Researcher: The target is an Asp23/Gls24 family envelope stress response protein from Corynebacterium: MSTPRPSGLPNLPSYESAQALAEKILGIDGVAELRGGRFGEVALLYPRHKVIGLRLDDAQGHQTLEVNVAAYYGYSLTDLAQSIVAAVTDSGLCDAASIDVVVSDVVKLTQL

The starting binder is a nanobody: EVQLVESGGGLVQPGGSLRLSCAASGRISNINVMAWYRQAPGKGRELVAGIIGRDKIVYADSVKGRFTISRDNAKNTLYLQMNSLRPEDTAVYYCVAHQPPPVVTEDFPYPVINYWGQGTLVTVSS

Computed backbone of the complex, before any changes:
Amino acid sequence: MSTPRPSGLPNLPSYESAQALAEKILGIDGVAELRGGRFGEVALLYPRHKVIGLRLDDAQGHQTLEVNVAAYYGYSLTDLAQSIVAAVTDSGLCDAASIDVVVSDVVKLTQL
Amino acid sequence: EVQLVESGGGLVQPGGSLRLSCAASGRISNINVMAWYRQAPGKGRELVAGIIGRDKIVYADSVKGRFTISRDNAKNTLYLQMNSLRPEDTAVYYCVAHQPPPVVTEDFPYPVINYWGQGTLVTVSS
Repeated sequence: MSTPRPSGLPNLPSYESAQALAEKILGIDGVAELRGGRFGEVALLYPRHKVIGLRLDDAQGHQTLEVNVAAYYGYSLTDLAQSIVAAVTDSGLCDAASIDVVVSDVVKLTQL
Repeated sequence: EVQLVESGGGLVQPGGSLRLSCAASGRISNINVMAWYRQAPGKGRELVAGIIGRDKIVYADSVKGRFTISRDNAKNTLYLQMNSLRPEDTAVYYCVAHQPPPVVTEDFPYPVINYWGQGTLVTVSS
């Protein structure tokens, strides 16, 4: 890339690493789906692909990885968020302080 | 891509029992909900019981203590044991699977995908 990233910020992961992380998150009990936002803006973008539900957000000199999910009703959202943070930190992508977990929807079985 | 086939419906007297089965086939590796819904004549569909993820089970209040949902992962089959049946349990029972959309795509957006079986009729009558 022609533009270097500042020190201490998350780098764009390889497509394969991002895909593996997204699939790991989707496998966490209580995660219903990864969400791409209203306009598809929550995604990691690659030349011919995108990975839904992960976004590098760079605002005011602070970069975070957003993880955006819908959760099933009846799960502790705090525990779910902690599990998602653990999955991201175990992948080596960034530390916990750089992760922003957004639960953008709660899905009830009565509404399927 | 996912096919669900229910069986085990029939005619039974009040107080009787039936066991419903739902065989799943196709692209089933990423299903994270399997559930039973029912629809009585002239009424909407309602949840009966569901399994979310590995082992979180939800029952409708009207069936708690009488119905038991279970799953055999080796056979990819969902079961509903229905005991102490009542005339108000008369309905078509549907097996439902919830598969999240793929995490990678060139196309956007993808909705959550719910697959429904054809249904099996349960009639509880004297």

How does it sit on the target?

Modeller: The structures and binding effects here all come from a prediction model, not from laboratory measurement. Numbering is sequential along each chain, with no antibody scheme.

The binder's Val33 in CDR1, Ile52 in CDR2 and framework Leu47 share a hydrophobic patch around target Tyr72, Tyr75 and Leu109. Binder Asn32 hydrogen-bonds to target Tyr72 and the backbone of target Ala32, while binder Arg54 forms a salt bridge with target Asp29. CDR3 lies along a helix and makes backbone hydrogen bonds to the target strand carrying Lys50 and Ile52.

Researcher: The first round changes phenylalanine 108 to asparagine, in CDR3. What happens?

Modeller: Phe108 only grazes target Lys50. The substitution gives a predicted gain and is carried forward. Asn108 has no lasting contact, but binder His98 picks up target Ala32 and Glu33, and binder Val58 meets target Leu109. A few other contacts go, so the benefit may come from the loop resettling.

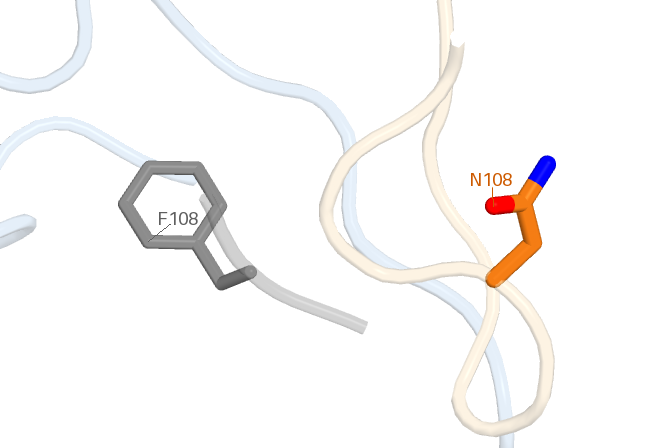
Phenylalanine 108 to asparagine, with the old binder laid onto the new pose, the old side chain gray and the new orange; target residues, blue in close-ups, are too distant to appear. Each close-up shows one of several predicted models, with close polar atoms joined by dashes; only those that persist from model to model count as bonds in the text.

Researcher: What about glycine 50 to tryptophan, in CDR2?

Modeller: Gly50 sits just within reach of target Leu109. Computed binding goes far down against the best design so far. The binder can no longer be placed reliably, perhaps because an indole ring has no room there.

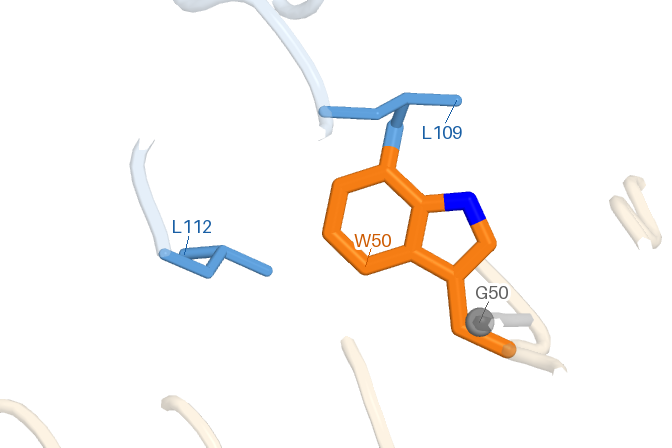
Glycine 50 to tryptophan, with target Leu109 and Leu112.

Researcher: And proline 100 to serine, in CDR3?

Modeller: Pro100 rests against target Leu26 and Glu33. The variant is predicted to bind worse. Serine only brushes those residues, and binder Asn32 loses a hydrogen bond to the backbone of target Val31. The proline ring probably supplies both nonpolar surface and a fixed loop shape.

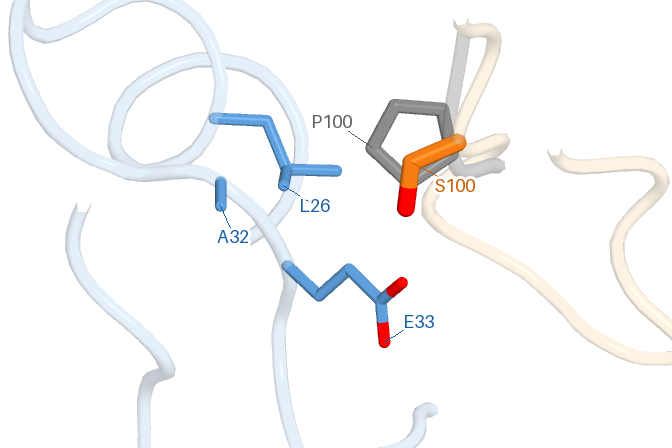
Proline 100 to serine, with target Leu26, Ala32 and Glu33.

Researcher: How does the binder fare with isoleucine 52 to tryptophan?

Modeller: Its Ile52 nestles among target Tyr72, Tyr75 and Leu109. There is a large predicted loss. Tryptophan keeps all three partners and adds a hydrogen bond to the backbone of target Tyr73, so the contacts don't explain it. Its bulk may strain the fit.

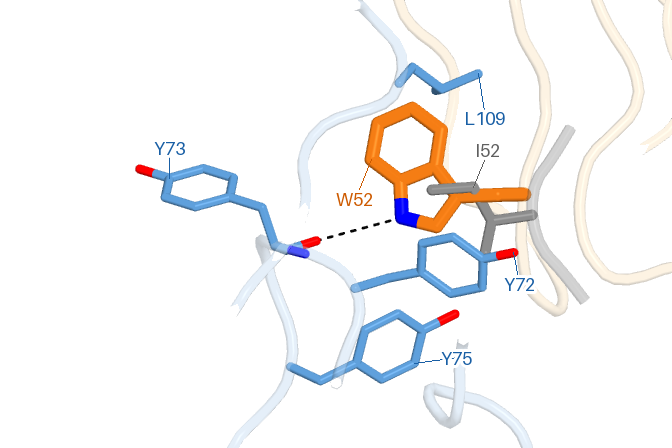
Isoleucine 52 to tryptophan, with target Tyr72, Tyr73, Tyr75 and Leu109.

Researcher: In CDR1, what does asparagine 30 to arginine do?

Modeller: Asn30 has only glancing contact with target Glu23 and Gly27. The substitution is predicted to be deleterious. Arg30 forms a salt bridge with that glutamate, but binder His98, Pro100 and Pro102 each lose some packing. The new charge pair apparently does not repay the disturbance to CDR3.

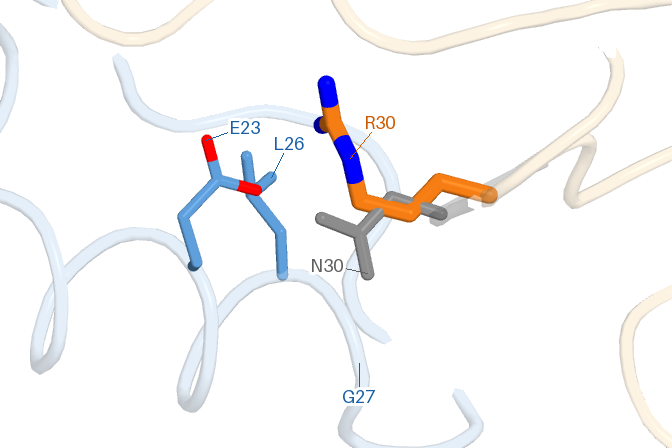
Asparagine 30 to arginine, with target Glu23, Leu26 and Gly27.

Researcher: And asparagine 32 to arginine?

Modeller: In the best design so far, Asn32 hydrogen-bonds to the target backbone at Val31 and Ala32 and leans on target Tyr72. Computed binding goes down. Arginine trades all that for contact with target Gly27, and binder His98 loses its bond to target Glu33. A short amide likely matches the distance to this backbone better.

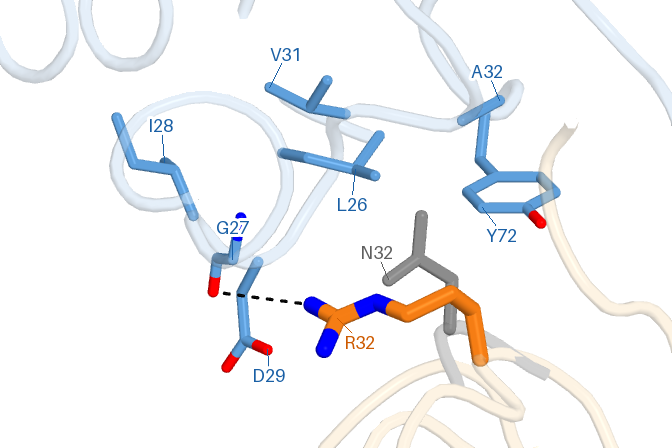
Asparagine 32 to arginine, with target residues including Gly27, Val31, Ala32 and Tyr72.

Researcher: What comes of proline 100 to isoleucine?

Modeller: This replaces the ring lying on target Leu26 and Glu33, and the predicted loss is large. Isoleucine holds only the leucine, while binder Asn32 loses contact with target Ala32 and Tyr72. Since polar and hydrophobic replacements both fall short, proline's backbone constraint is probably what matters.

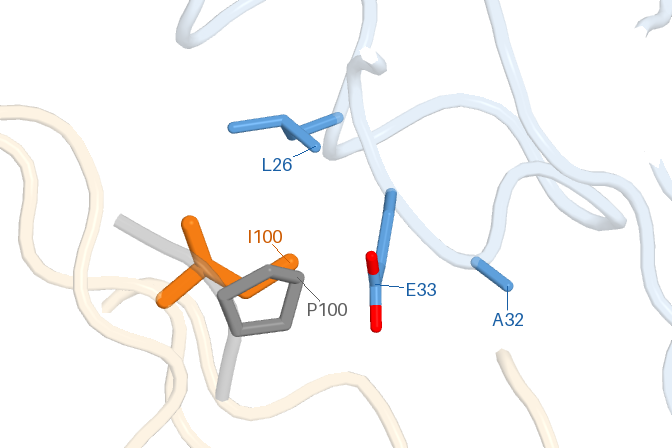
Proline 100 to isoleucine, with target Leu26, Ala32 and Glu33.

Researcher: How about isoleucine 52 to phenylalanine?

Modeller: The isoleucine contacts target Tyr72, Tyr75 and Leu109. This variant is predicted to bind worse. Phenylalanine reaches the same three, but binder Leu47 loses target Thr110 and binder Lys56 loses target Gly74. The ring may nudge the neighbouring surfaces apart.

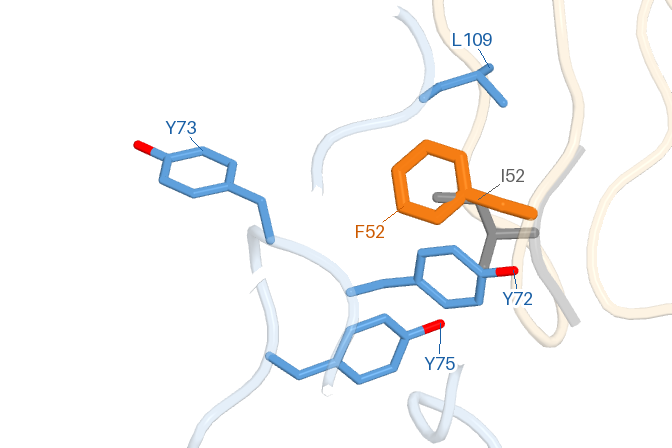
Isoleucine 52 to phenylalanine, with target Tyr72, Tyr73, Tyr75 and Leu109.

Researcher: And glycine 50 to methionine?

Modeller: Gly50 just skims target Leu109. The substitution is predicted to be strongly deleterious, and no trustworthy bound arrangement emerges. Even a flexible side chain seems too much for this space.

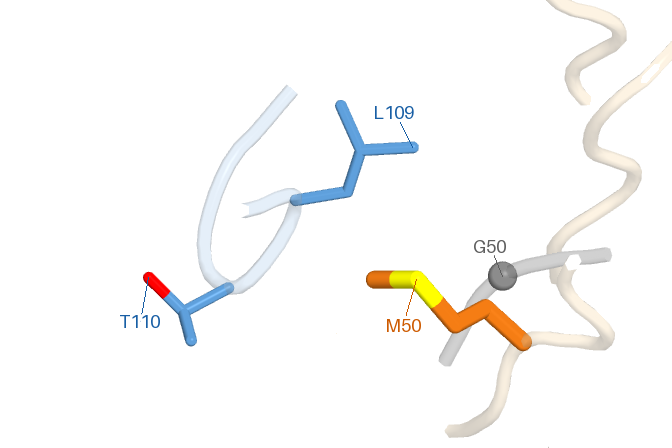
Glycine 50 to methionine, with target Leu109 and Thr110.

Researcher: What does isoleucine 52 to valine do?

Modeller: It trims one carbon from the side chain facing target Tyr72, Tyr75 and Leu109. That is predicted to be neutral, and isoleucine stays. Valine retains all three contacts, and its backbone hydrogen-bonds to target Tyr75. A compact, branched aliphatic residue appears sufficient.

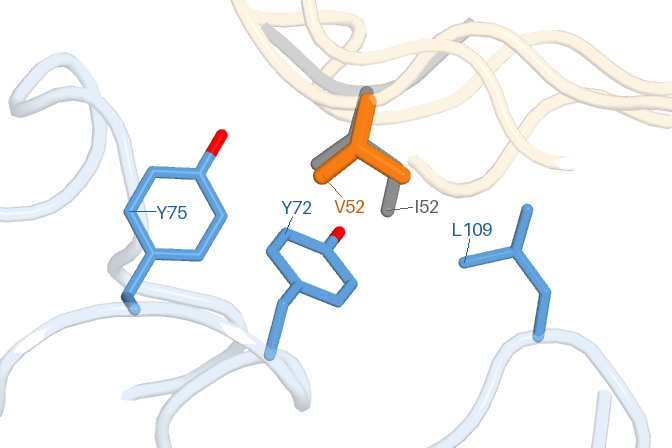
Isoleucine 52 to valine, with target Tyr72, Tyr75 and Leu109.

Researcher: The next round combines asparagine 32 to lysine, valine 33 to tryptophan and lysine 56 to phenylalanine. What is the result?

Modeller: Asn32 holds target Val31, Ala32 and Tyr72, Val33 touches target Tyr72 and Leu109, and Lys56 lies along target Gly74 and Tyr75. Computed binding goes down sharply. Lys32 bonds to the target backbone at Leu26, Ile28 and Val31, and Trp33 adds target Leu112. However, Phe56 makes little contact and binder Ile52 loses target Tyr75. A loosened CDR2 could be responsible, though no single substitution can be blamed.

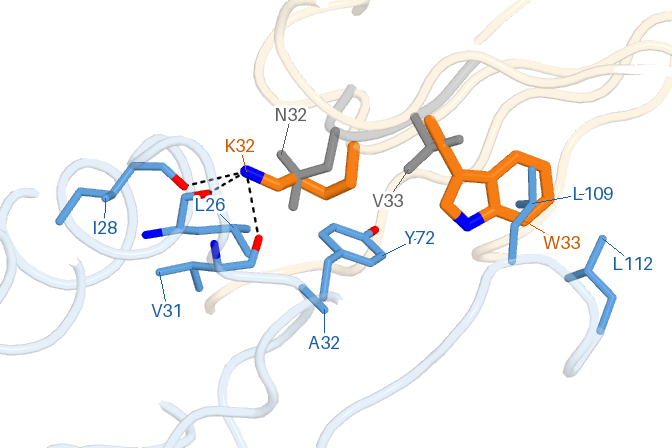
Asparagine 32 to lysine and valine 33 to tryptophan, with target residues including Leu26, Val31, Tyr72 and Leu112.

Researcher: What about glycine 50 to arginine?

Modeller: The glycine lightly touches target Leu109. With arginine, the design is predicted to bind far worse. Its placement is uncertain, but a long, charged side chain would plausibly fit poorly against a nearby leucine.

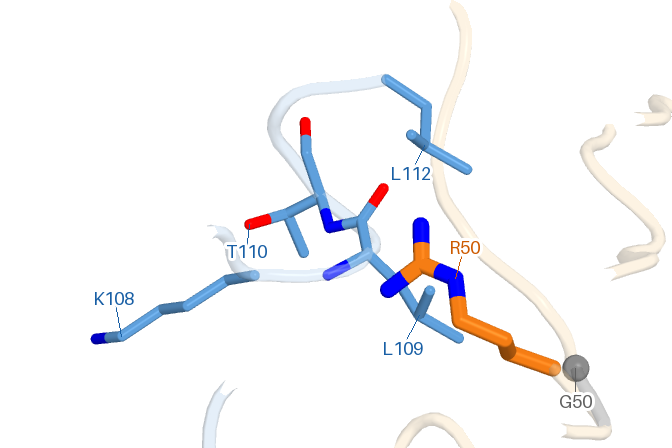
Glycine 50 to arginine, laid onto the earlier design's pose, with target Lys108, Leu109, Thr110 and Leu112.

Researcher: And asparagine 30 to glycine?

Modeller: Asn30 only brushes target Glu23 and Gly27. The predicted gain is large, and Gly30 joins Asn108 in the best design so far. Glycine has no persistent target contact itself. Binder Asn32 regains its hydrogen bond to target Tyr72, binder Tyr37 meets target Leu112, and binder His98 leaves target Tyr72 and bonds to the backbone of target Ala32. Glycine's backbone freedom may let CDR1 and its neighbours settle more comfortably.

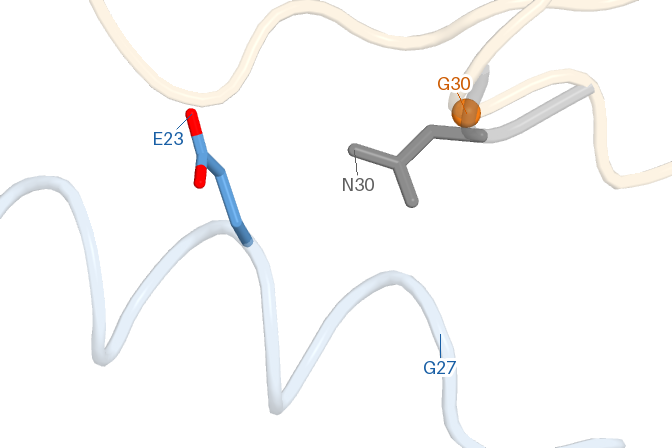
Asparagine 30 to glycine, with target Glu23 and Gly27.

Researcher: On that background, how does glycine 50 to arginine fare?

Modeller: Gly50 still grazes target Leu109. Again there is a large predicted loss, with no dependable pose. The CDR1 change seems to have opened no room here.

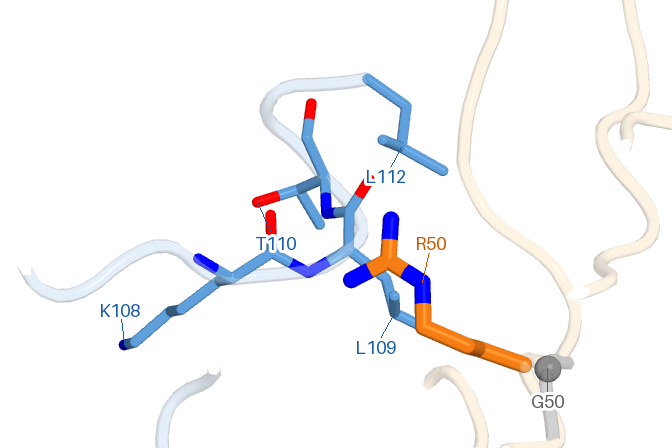
Glycine 50 to arginine, overlaid on the earlier design's pose, with target Lys108, Leu109, Thr110 and Leu112.

Researcher: What happens with asparagine 32 to tyrosine, glycine 50 to histidine and arginine 54 to serine together?

Modeller: Asn32 bonds to target Val31, Ala32 and Tyr72, Gly50 borders target Leu109, and Arg54 pairs with target Asp29. The combination is predicted to be strongly deleterious. The complex is too uncertain to read contacts from. Filling binder position 50 might be enough, given the earlier rounds, but this variant cannot separate the three.

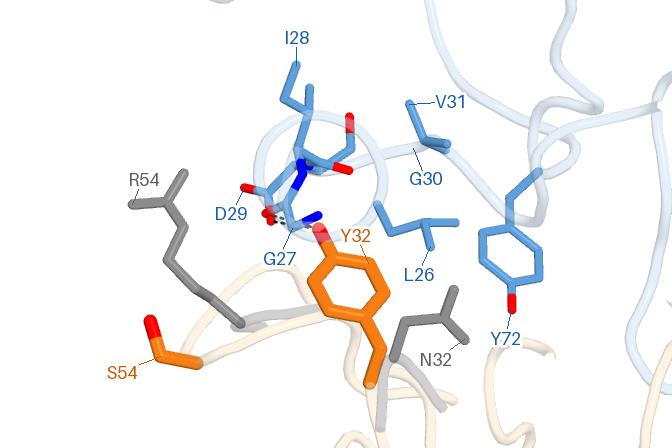
Asparagine 32 to tyrosine and arginine 54 to serine, with target residues including Asp29, Val31 and Tyr72.

Researcher: And isoleucine 52 to histidine, lysine 56 to glycine and valine 103 to tyrosine?

Modeller: Binder Ile52 sits against target Tyr72, Tyr75 and Leu109, Lys56 against target Gly74 and Tyr75, and Val103 against target Tyr15 and Gln19. Computed binding goes far down. His52 hydrogen-bonds to target Tyr75 but loses the leucine, Gly56 keeps almost no contact, and Tyr103 adds target Val51. Binder Arg54 also loses its salt bridge. Weaker CDR2 packing is a plausible cause, although the effects are entangled.

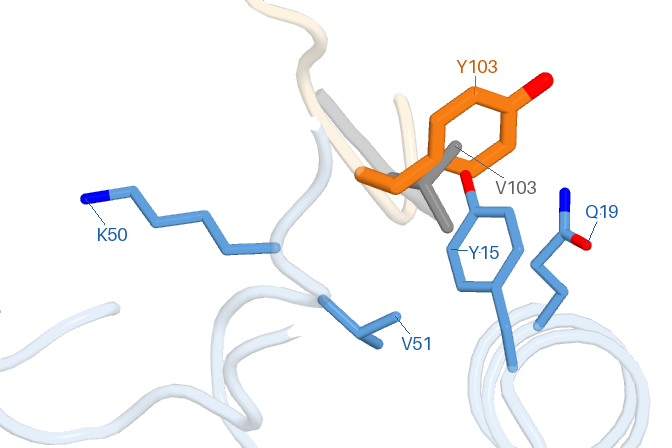
Valine 103 to tyrosine, with target Tyr15, Gln19, Lys50 and Val51.

Researcher: What about arginine 54 to glutamine, proline 100 to phenylalanine and proline 102 to leucine?

Modeller: Arg54 makes the salt bridge to target Asp29, and the prolines between them cover target Ala22, Glu23, Leu26 and Glu33. The variant is predicted to bind far worse and has no reliable placement. Removing a charge pair while relaxing CDR3 may undermine two anchors at once, in unknown proportions.

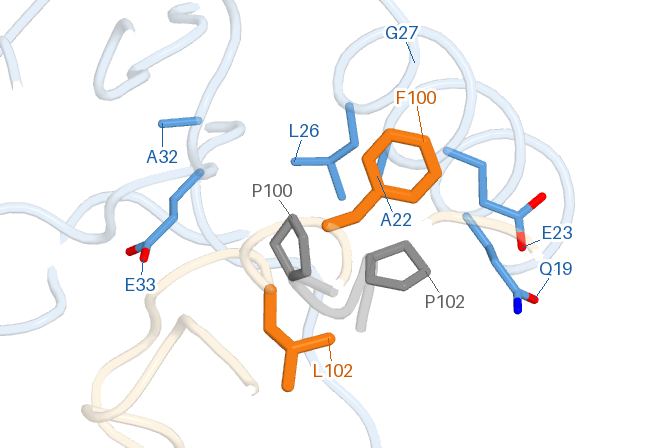
Proline 102 to leucine and proline 100 to phenylalanine, laid onto the earlier design's pose, with target residues including Ala22, Glu23, Leu26 and Glu33.

Researcher: How do valine 33 to alanine, proline 101 to leucine and asparagine 108 to phenylalanine fare together?

Modeller: Val33 contacts target Tyr72 and Leu109, Pro101 skims target Leu26, and Asn108 has no stable partner. Computed binding goes up, and all three are carried forward. Ala33 keeps only the tyrosine, Leu101 still skims the leucine, and Phe108 has no lasting contact. Elsewhere, binder Tyr37 gains hydrogen bonds to the target backbone at Thr110 and Leu112, and binder Val103 reaches target His49, while binder Glu106 releases target Arg48.

The smaller alanine might let the target's end approach the framework, but none of the three is isolated. The return of Phe108 shows that asparagine is not required there.

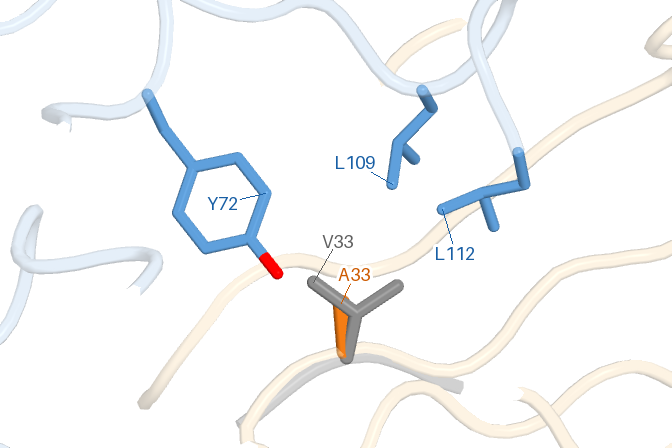
Valine 33 to alanine, with target Tyr72, Leu109 and Leu112.

Researcher: And valine 103 to isoleucine?

Modeller: Val103 now rests on target Tyr15, Gln19 and His49. Computed binding is essentially unchanged, so valine stays. Isoleucine keeps the first two contacts, suggesting that either branched side chain suits this helix face.

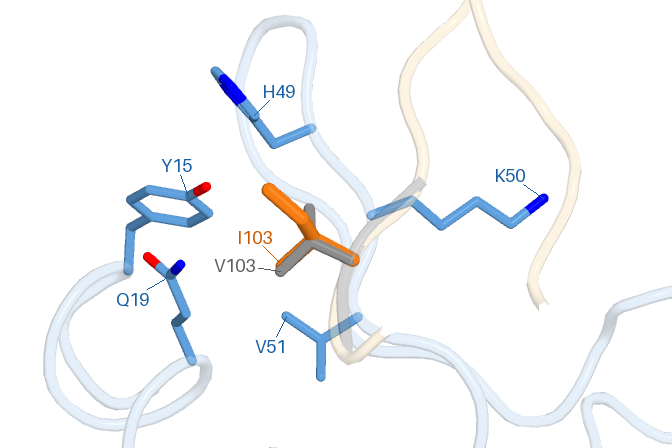
Valine 103 to isoleucine, with target Tyr15, Gln19, His49, Lys50 and Val51.

Researcher: Which variant ranks highest overall?

Modeller: The one that differs from the start by asparagine 30 to glycine, valine 33 to alanine and proline 101 to leucine. It is predicted to bind far better than the starting design, with a confidently modelled interface. Its sequence is: EVQLVESGGGLVQPGGSLRLSCAASGRISGINAMAWYRQAPGKGRELVAGIIGRDKIVYADSVKGRFTISRDNAKNTLYLQMNSLRPEDTAVYYCVAHQPLPVVTEDFPYPVINYWGQGTLVTVSS

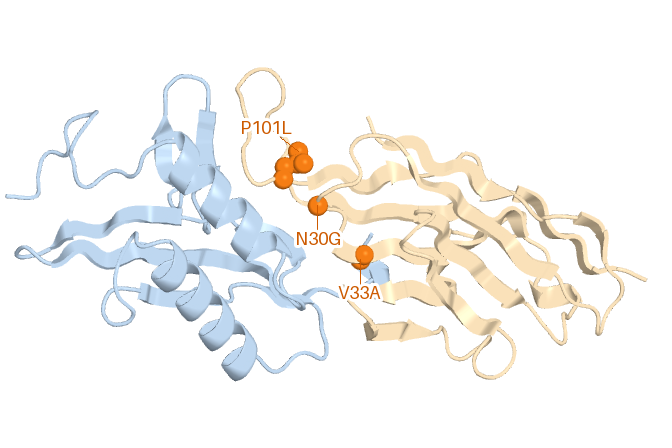
The whole final complex, with the target pale blue, the binder pale orange and the side chains that differ from the start as orange spheres.

Researcher: So what does this target want from a binder?

Modeller: The predictions favor compact side chains against target Tyr72, Tyr75 and Leu109. On the binder, that means isoleucine or valine at 52, a small residue such as alanine at 33, and glycine at 50, with framework Tyr37 and Leu47 holding the target's end. They also favor keeping binder Asn32 for its hydrogen bonds to the target backbone, and probably Arg54 opposite target Asp29, though that arginine is only replaced in combinations.

In CDR3, the favored design lays Pro100, Pro102 and a branched residue at 103 against the target helix, while binder Val104 pairs backbones with target Lys50. At binder position 30, glycine is preferred even over a salt bridge, possibly for its flexibility.

The predictions argue against large side chains at binder position 50, aromatic rings at 52, long side chains at 32 and replacing Pro100. An added hydrogen bond or salt bridge does not by itself bring a predicted gain, so judge it alongside the fit of the surrounding loops.